# Fitting an antibody to a helix-turn-helix protein

The site in question mixes charged lysines, polar amides and hydrophobic side chains on a small patch of helix and loop. A binder has to cover the greasy parts without stranding the polar groups, which give up water when buried. The target is a helix-turn-helix type 11 domain-containing protein from Ligilactobacillus, possibly just one domain of it, and the binder is an antibody Fv.

Target: MFDFNAKPNKQEKAIIAYLKSKHKKSGLWYSTTVEKIAKDFNTNIETIEKVLRSIKDKLLFDIRLSNNGKVKSYCTIGLFK

Starting Fv: VH: EVQLQQFGAELVKPGASVKISCKASGYTSTNDDMDWVKQSHGKSLEWIGDINLNNGFTVYNQKFKGKATLTVDKSSSTAYMELRSLTSEDTAIYYCAREEDATYEHWGQGTSVTVSS VL: DIVMTQSPSSLSVSAGEKVTMSCKSSQSAFDEFIGLYSLAWYQQKPGQPPKLLISGASNLDSGVPDRFTGSGSGTDFTLTISSVQAEDLAVYYCQNSVDVTVTFGAGTKLELK

In silico complex, binder last:
Amino acid sequence: MFDFNAKPNKQEKAIIAYLKSKHKKSGLWYSTTVEKIAKDFNTNIETIEKVLRSIKDKLLFDIRLSNNGKVKSYCTIGLFK
Amino acid sequence: EVQLQQFGAELVKPGASVKISCKASGYTSTNDDMDWVKQSHGKSLEWIGDINLNNGFTVYNQKFKGKATLTVDKSSSTAYMELRSLTSEDTAIYYCAREEDATYEHWGQGTSVTVSS
Amino acid sequence: DIVMTQSPSSLSVSAGEKVTMSCKSSQSAFDEFIGLYSLAWYQQKPGQPPKLLISGASNLDSGVPDRFTGSGSGTDFTLTISSVQAEDLAVYYCQNSVDVTVTFGAGTKLELK
């Protein structure tokens, strides 16, 4: 369930910063894959899937994950999120 | 309870590389970050980067990309930092530290790297 | 990167005196993910690694004497030692980790007269 005291670790912060940088270019939503993120961070797909799952479970950033490795993130620019 | 073991000194020549280690013990957390910090004599602390001991995920200070490479041997809970193309500017004490809640509660004793010219 | 500016660079005081030292960050140290300031203070004695004193700008770490007090908000932070003791001879560093890149101040050296 969600954790009211959830704090991001360094890996979660780095991936969130990565997604935020894409939103500066793409606007309110951004689509990518776990594979592309893994390549950009020079790491394996399993590791990125676990970090993305943790981000979602901690409610740190608005992302949608699919079983086939698709990732969608949403950023409501100008809102208090 | 958490202990970080580093070895005390390395004397190396300019242009060489050195690989230093940090062994973690007494460890009970599942997702611990291990950070590396440089301290030149009489100077402040500089953050080099972070590596996750469980999955090897790295985050670097841009200043140290190309200079430092962080790795981990998960089976021995040992983190490594390799410094390459050594110059006198790399002479420093290098600490490993466990990151928790944006702070460093546990530190190794440091490895002194001396680059003789 | 966030620049951390500490002042003064050194202090010389008598045992029992109150000491205050400043840490200023170039941007807010408020961490939106945790709803707190990601600002820490460390003590470093000669020949030793740094020791955590304060986290979250004001939270005393376990085992640290209550004569140490962290305060401040926004970009301006203070470490106070209410009655300096001989074992407090050290360099004190502030640290910011609001951004992914962690940054430290240049330190304040505390000496006893």

Every structure here is computed, and every verdict on binding comes from a prediction of the interface, with nothing measured. Residues are numbered sequentially along each chain, not by an antibody convention, and those marked heavy or light belong to the binder. Each design is made from, and compared with, the parent sequence: the best so far. The first parent is the starting Fv, whose position on the target is uncertain.

## Design 1: heavy Asn52→Leu, light Val100→Leu

What does leucine do in CDR-H2 and CDR-L3?

Result: The design scores below the parent sequence. Neither version docks reliably, so contacts cannot explain the difference.

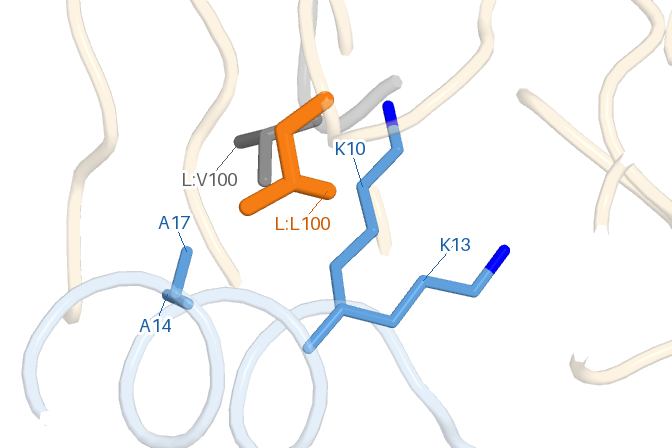
Light Val100→Leu near target Lys10, Lys13, Ala14 and Ala17, with the old side chain gray, the new one orange and target residues blue. These views use one predicted model apiece and draw its polar contacts as dashes; the text counts only contacts that most of the models share.

## Design 2: heavy Asn52→Tyr, heavy Phe57→Ser

What happens when CDR-H2 gains one aromatic ring and loses another?

Result: It underperforms in silico. The placement stays uncertain, and neither replacement can be singled out.

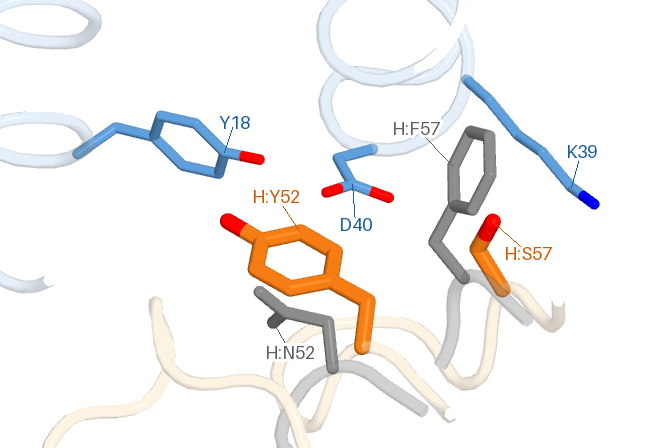
Heavy Asn52→Tyr and Phe57→Ser with target Tyr18, Lys39 and Asp40, the old binder laid onto the new pose.

## Design 3: heavy Asp33→Leu, heavy Asn55→Gln

How does a hydrophobic residue in CDR-H1 fare alongside a longer amide in CDR-H2?

Result: Weaker binding is predicted. Again there is no dependable pose from which to read a cause.

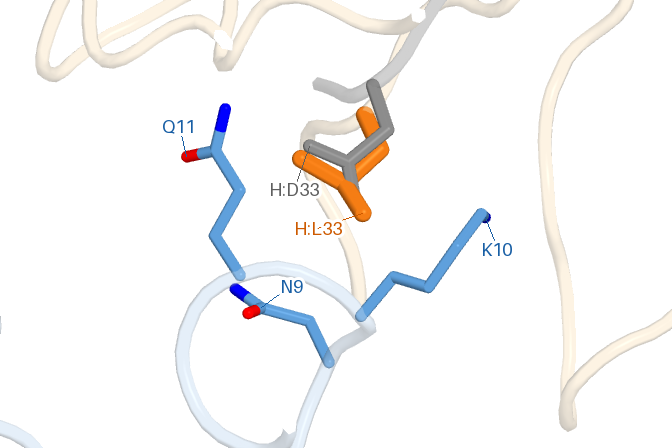
Heavy Asp33→Leu beside target Asn9, Lys10 and Gln11.

## Design 4: heavy Asp33→Asn

What follows when this CDR-H1 acid becomes an amide?

Result: The design scores far above the starting Fv and becomes the parent sequence. A defined pose emerges, with heavy Asn33 hydrogen-bonded to target Gln11. Asparagine is about the size of aspartate, but it is neutral and can donate hydrogen bonds as well as accept them. That plausibly lets it pair with glutamine without the cost of burying a charge.

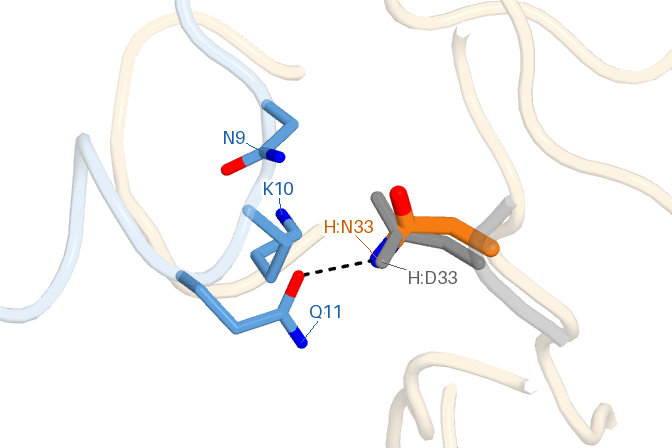
Heavy Asp33→Asn beside target Asn9, Lys10 and Gln11.

## Design 5: heavy Asp101→Trp

How does a large ring compare with an acid in CDR-H3?

Result: This design is predicted to bind more weakly. Heavy Asp101 lies against target Lys7 and forms a salt bridge with it, while tryptophan keeps only the packing. The lost charge pair, the added bulk or both could be responsible.

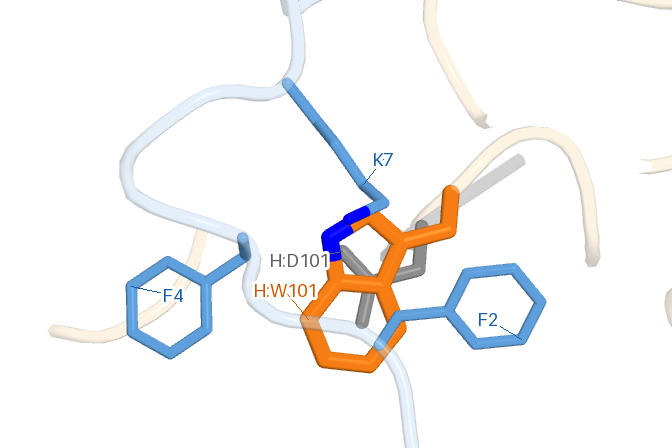
Heavy Asp101→Trp with target Phe2, Phe4 and Lys7.

## Design 6: heavy Asp101→Asn, heavy Ala102→Gly

What do an amide and a glycine do in the same loop?

Result: The pair outperforms the parent sequence in silico, and both replacements are carried forward. The salt bridge disappears, leaving heavy Asn101 just grazing target Lys7, and heavy position 102 has no lasting contact before or after. These contacts do not explain the gain, though glycine may let the loop relax. The salt bridge appears dispensable, which makes bulk the likelier trouble with tryptophan.

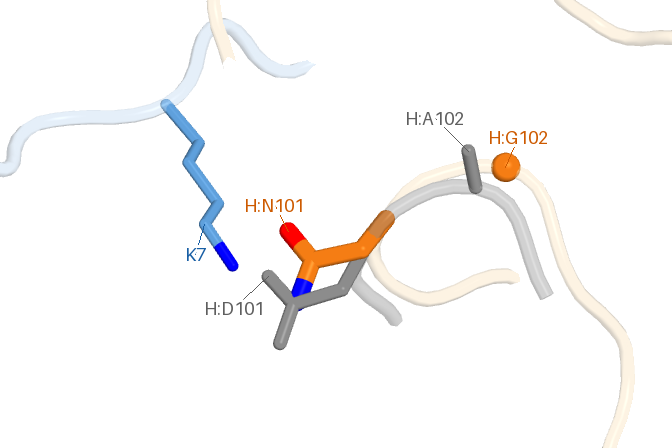
Heavy Asp101→Asn and Ala102→Gly with target Lys7.

## Design 7: heavy Asn33→Arg, light Glu32→Ile

What comes of adding a positive charge to CDR-H1 and removing a negative one from CDR-L1?

Result: The score falls far below the parent's. Heavy Arg33 rests against target Lys10 instead of bonding to target Gln11, and light Ile32 gives up the glutamate's salt bridge to target Lys20. Heavy Asp50 and the backbone of heavy Phe57 also lose their hydrogen bonds to Gln11, and that phenylalanine trades target Val51 for Thr43. A long cation probably fits poorly beside a lysine, but either replacement may contribute.

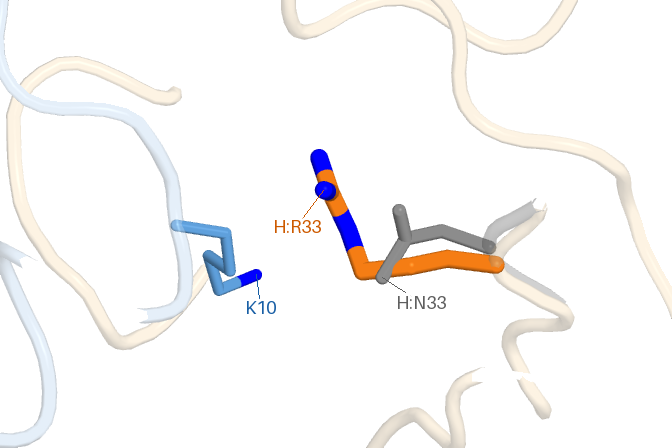
Heavy Asn33→Arg with target Lys10, the old binder laid onto the new pose.

## Design 8: heavy Asn101→Tyr, light Phe33→Tyr

How does tyrosine fare in CDR-H3 and CDR-L1?

Result: The design underperforms in silico. Heavy Tyr101 makes fuller contact with target Lys7 than asparagine does, and light Tyr33 covers the same target Pro8, Ile16 and Leu60 as phenylalanine. The contacts show no loss. A second bulky ring at heavy 101, or a hydroxyl near a hydrophobic patch, may be unwelcome.

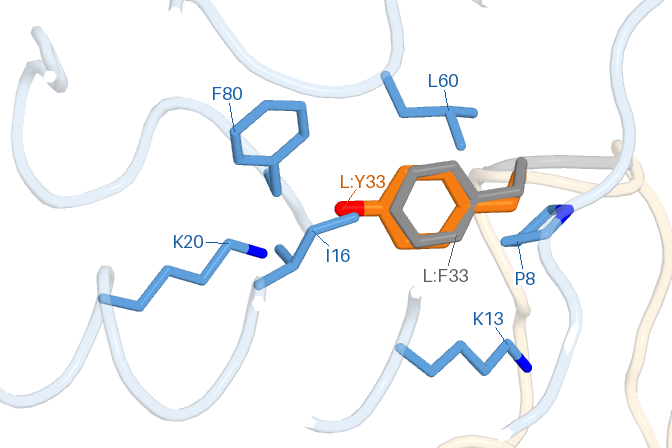
Light Phe33→Tyr with target Pro8, Lys13, Ile16, Lys20, Leu60 and Phe80.

## Design 9: light Ser97→Phe

What happens when a small CDR-L3 residue becomes aromatic?

Result: Predicted binding is much weaker. The backbone hydrogen bond from light Ser97 to target Lys13 dwindles to a glancing contact. Across the interface, heavy Asn52 loses its hydrogen bond and packing with target Gln11, and heavy Phe57 loses its backbone bond there. The ring may distort the loop enough to disturb both chains' hold.

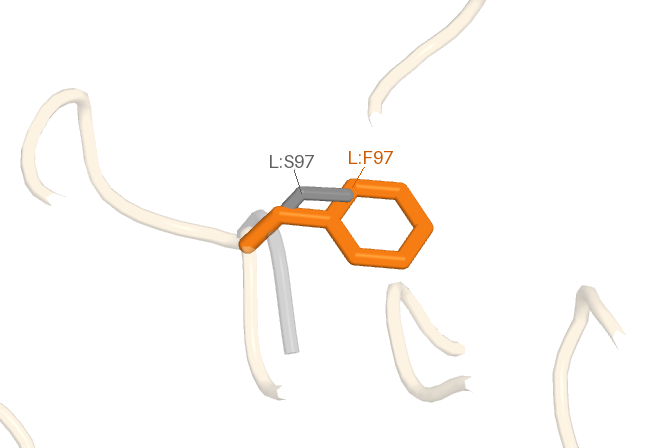
Light Ser97→Phe, with no target residue close enough to be drawn.

## Design 10: heavy Ile51→Phe, heavy Asn52→Phe

What do two adjacent phenylalanines do in CDR-H2?

Result: The design scores far below the parent sequence, and the pose shifts. Heavy 51 goes from brushing target Gln11 to brushing Asn42. Heavy Phe52 lies against target Lys10 and Gln11 but cannot make the asparagine's hydrogen bond. Heavy Asn33 and Asp50 lose their bonds to Gln11 too, and heavy Trp47 leaves Lys10. Heavy Asp35 gains a salt bridge to Lys10, and heavy Phe57 reaches target Ala14 and Thr43, but these apparently cannot make up for the broken network.

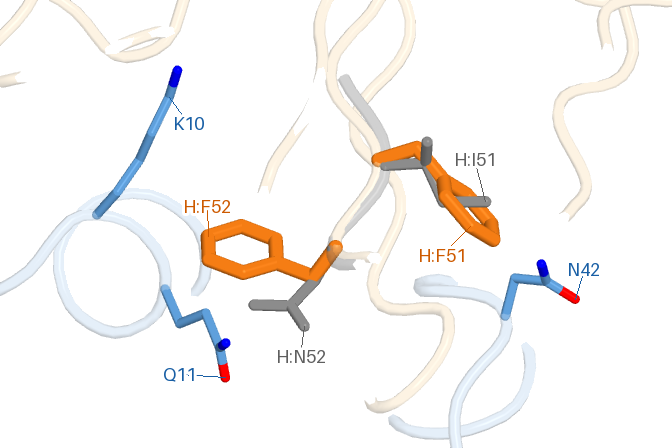
Heavy Ile51→Phe and Asn52→Phe with target Lys10, Gln11 and Asn42, the old binder laid onto the new pose.

## Design 11: heavy Asn33→Tyr

How does a phenol compare with the CDR-H1 amide?

Result: It underperforms by a wide margin in silico. The parent's hydrogen bond to target Gln11 gives way to an uncertain pose. Tyrosine can form hydrogen bonds, but its hydroxyl probably reaches too far on too bulky a ring.

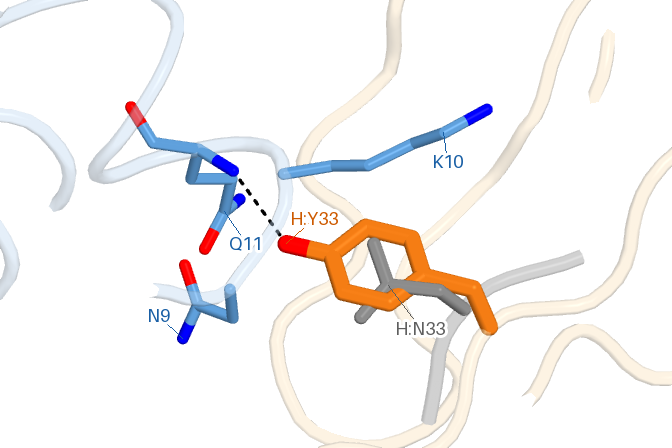
Heavy Asn33→Tyr beside target Asn9, Lys10 and Gln11.

## Design 12: light Asp31→Tyr, light Glu32→Asp

What follows when one CDR-L1 acid becomes aromatic and the other is shortened?

Result: The Fv is predicted to bind much more weakly. In the parent, light Asp31 forms a salt bridge with target Lys13, and light Glu32 with target Lys20. The variant has no reliable placement. Removing one charge and pulling back the other could undo both pairings, though their separate effects are unknown.

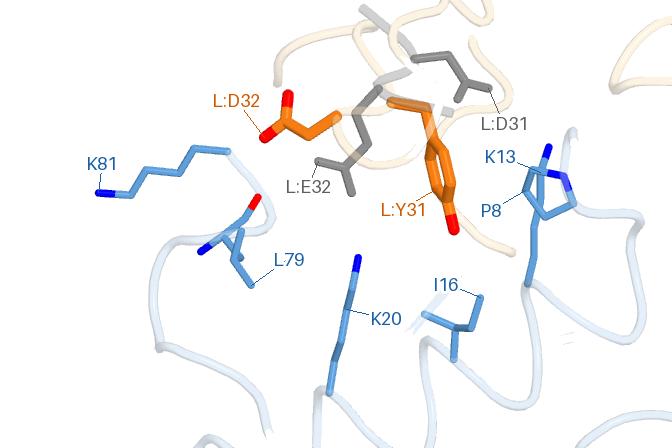
Light Asp31→Tyr and Glu32→Asp with target Pro8, Lys13, Ile16, Lys20, Leu79 and Lys81.

## Design 13: heavy Asn33→Gly

What happens with no side chain at this position?

Result: The design lands far below the parent in score. Glycine loses the hydrogen bond to target Gln11 and makes no consistent contact. Since it adds no bulk, the loss suggests that the amide itself contributes, beyond simply fitting the space.

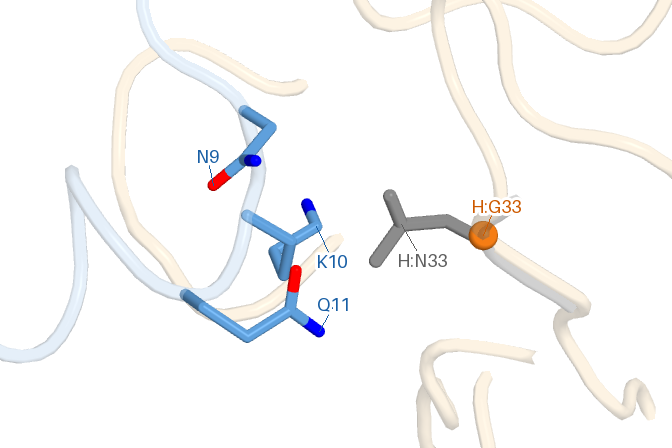
Heavy Asn33→Gly beside target Asn9, Lys10 and Gln11.

## Design 14: heavy Phe57→His

How does a smaller, polar ring behave in CDR-H2?

Result: Far weaker binding is predicted. Heavy Phe57 nestles among target Gln11, Ile15, Phe41, Thr47, Ile48 and Val51, with its backbone hydrogen-bonded to Gln11. With histidine, the pose becomes uncertain. This largely hydrophobic pocket probably offers little to the ring's nitrogens.

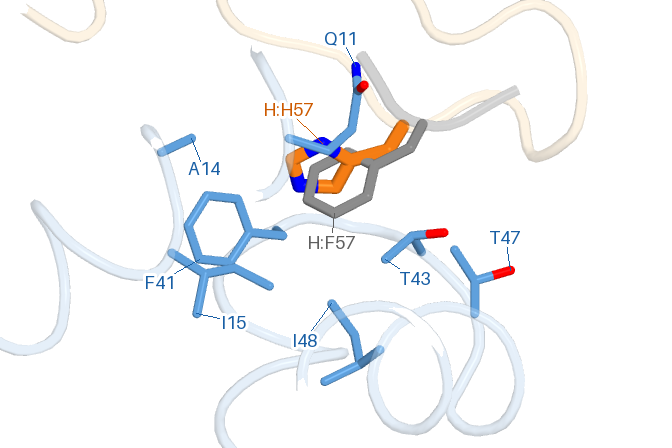
Heavy Phe57→His with target Gln11, Ala14, Ile15, Phe41, Thr43, Thr47 and Ile48, the variant laid onto the earlier design's pose.

## Design 15: heavy Ile51→Leu, heavy Phe57→Trp

What does a larger ring do there, together with a nearby isomer swap?

Result: This pair also scores far below the parent sequence, with no trustworthy pose. Heavy Ile51 only skims target Gln11 in the parent, whereas heavy Phe57 occupies the pocket. An oversized tryptophan is therefore a plausible cause, although leucine could alter the loop as well.

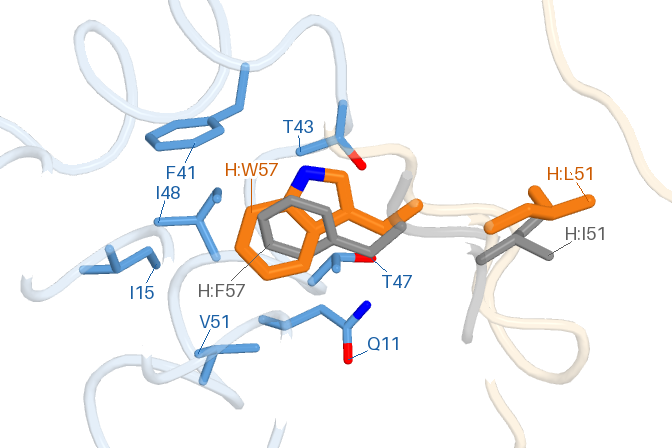
Heavy Ile51→Leu and Phe57→Trp with target Gln11, Ile15, Phe41, Thr43, Thr47, Ile48 and Val51.

## Design 16: light Phe33→Leu, light Ile34→Val

How do two smaller hydrophobic residues fare in CDR-L1?

Result: The design is predicted to bind more tightly and becomes the parent sequence. Light Leu33 keeps the phenylalanine's contacts with target Pro8 and Ile16, leaves Leu60 and picks up Lys13. Light Val34 retains the isoleucine's contact with target Lys7 and adds Pro8. Smaller side chains may let the loop settle closer against the proline and the lysines' hydrocarbon stems, but the credit belongs to the pair.

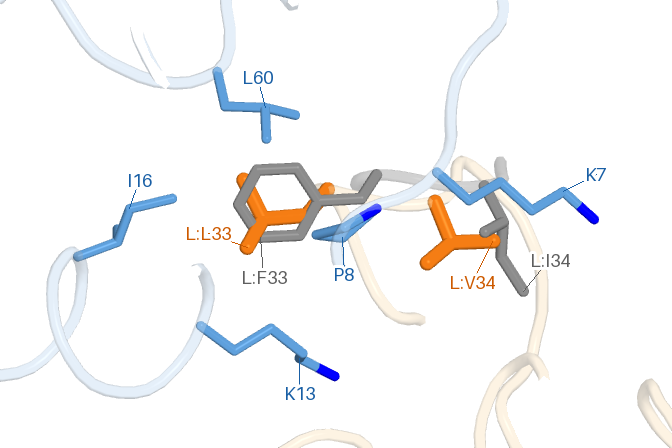
Light Phe33→Leu and Ile34→Val with target Lys7, Pro8, Lys13, Ile16 and Leu60.

## Design 17: light Leu60→Arg, light Val98→Ala

What do an arginine in CDR-L2 and an alanine in CDR-L3 change?

Result: The design scores about level with the parent sequence, which is retained. Light position 60 makes no regular target contact with either side chain. Light Ala98 loses the valine's backbone hydrogen bond to target Lys13, suggesting that this bond matters little or that its loss is offset.

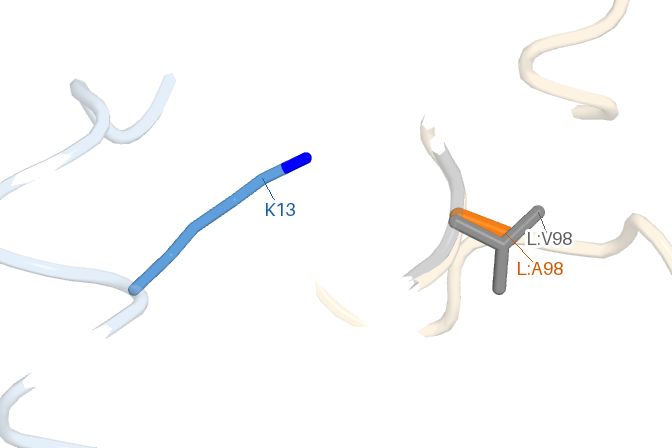
Light Val98→Ala with target Lys13.

## The resulting Fv

Design 16 is the best overall. It carries heavy Asp33→Asn, Asp101→Asn and Ala102→Gly, plus light Phe33→Leu and Ile34→Val. It scores far above the start, and its predicted interface is moderately confident.

Final Fv: VH: EVQLQQFGAELVKPGASVKISCKASGYTSTNDNMDWVKQSHGKSLEWIGDINLNNGFTVYNQKFKGKATLTVDKSSSTAYMELRSLTSEDTAIYYCAREENGTYEHWGQGTSVTVSS VL: DIVMTQSPSSLSVSAGEKVTMSCKSSQSAFDELVGLYSLAWYQQKPGQPPKLLISGASNLDSGVPDRFTGSGSGTDFTLTISSVQAEDLAVYYCQNSVDVTVTFGAGTKLELK

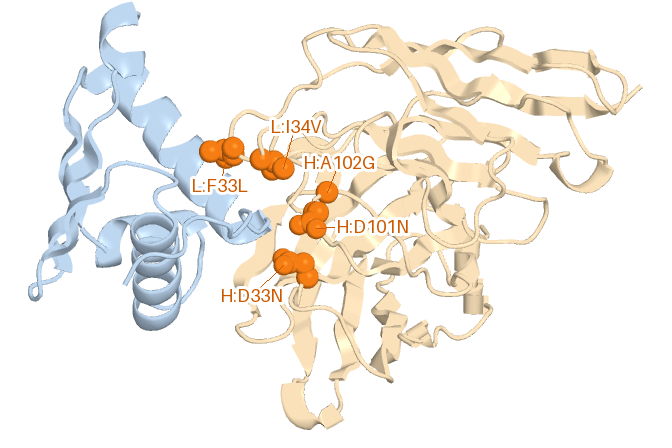
The whole final complex, with the target pale blue, the binder pale orange and side chains that differ from the start as orange spheres.

## What this target wants from a binder

The predictions favor compact polar partners around target Gln11: heavy Asn33, Asp50 and Asn52, joined by the backbone of heavy Phe57. The evidence is clearest for the neutral amide at heavy 33, which beats aspartate, tyrosine and glycine in single replacements. In the neighboring hydrophobic pocket they favor phenylalanine at heavy 57, while heavy Trp47 and Val59 lie along target Lys10.

On the light chain, the favored arrangement puts Asp31 and the CDR-L3 backbone against target Lys13, with a small residue at light 97. Light Val100 covers target Lys13 and Ala14 and bonds to Lys10 through its backbone. Modest aliphatic side chains at light 33 and 34 suit the patch around target Pro8.

The predictions disfavor bulky residues around target Gln11, a polar or possibly an oversized ring at heavy 57, and aromatics at light 97 and probably heavy 101. Both designs that alter the CDR-L1 acids score poorly, though neither isolates one. Not every lysine needs an acid, however: the best design has no salt bridge to target Lys7 or Lys20.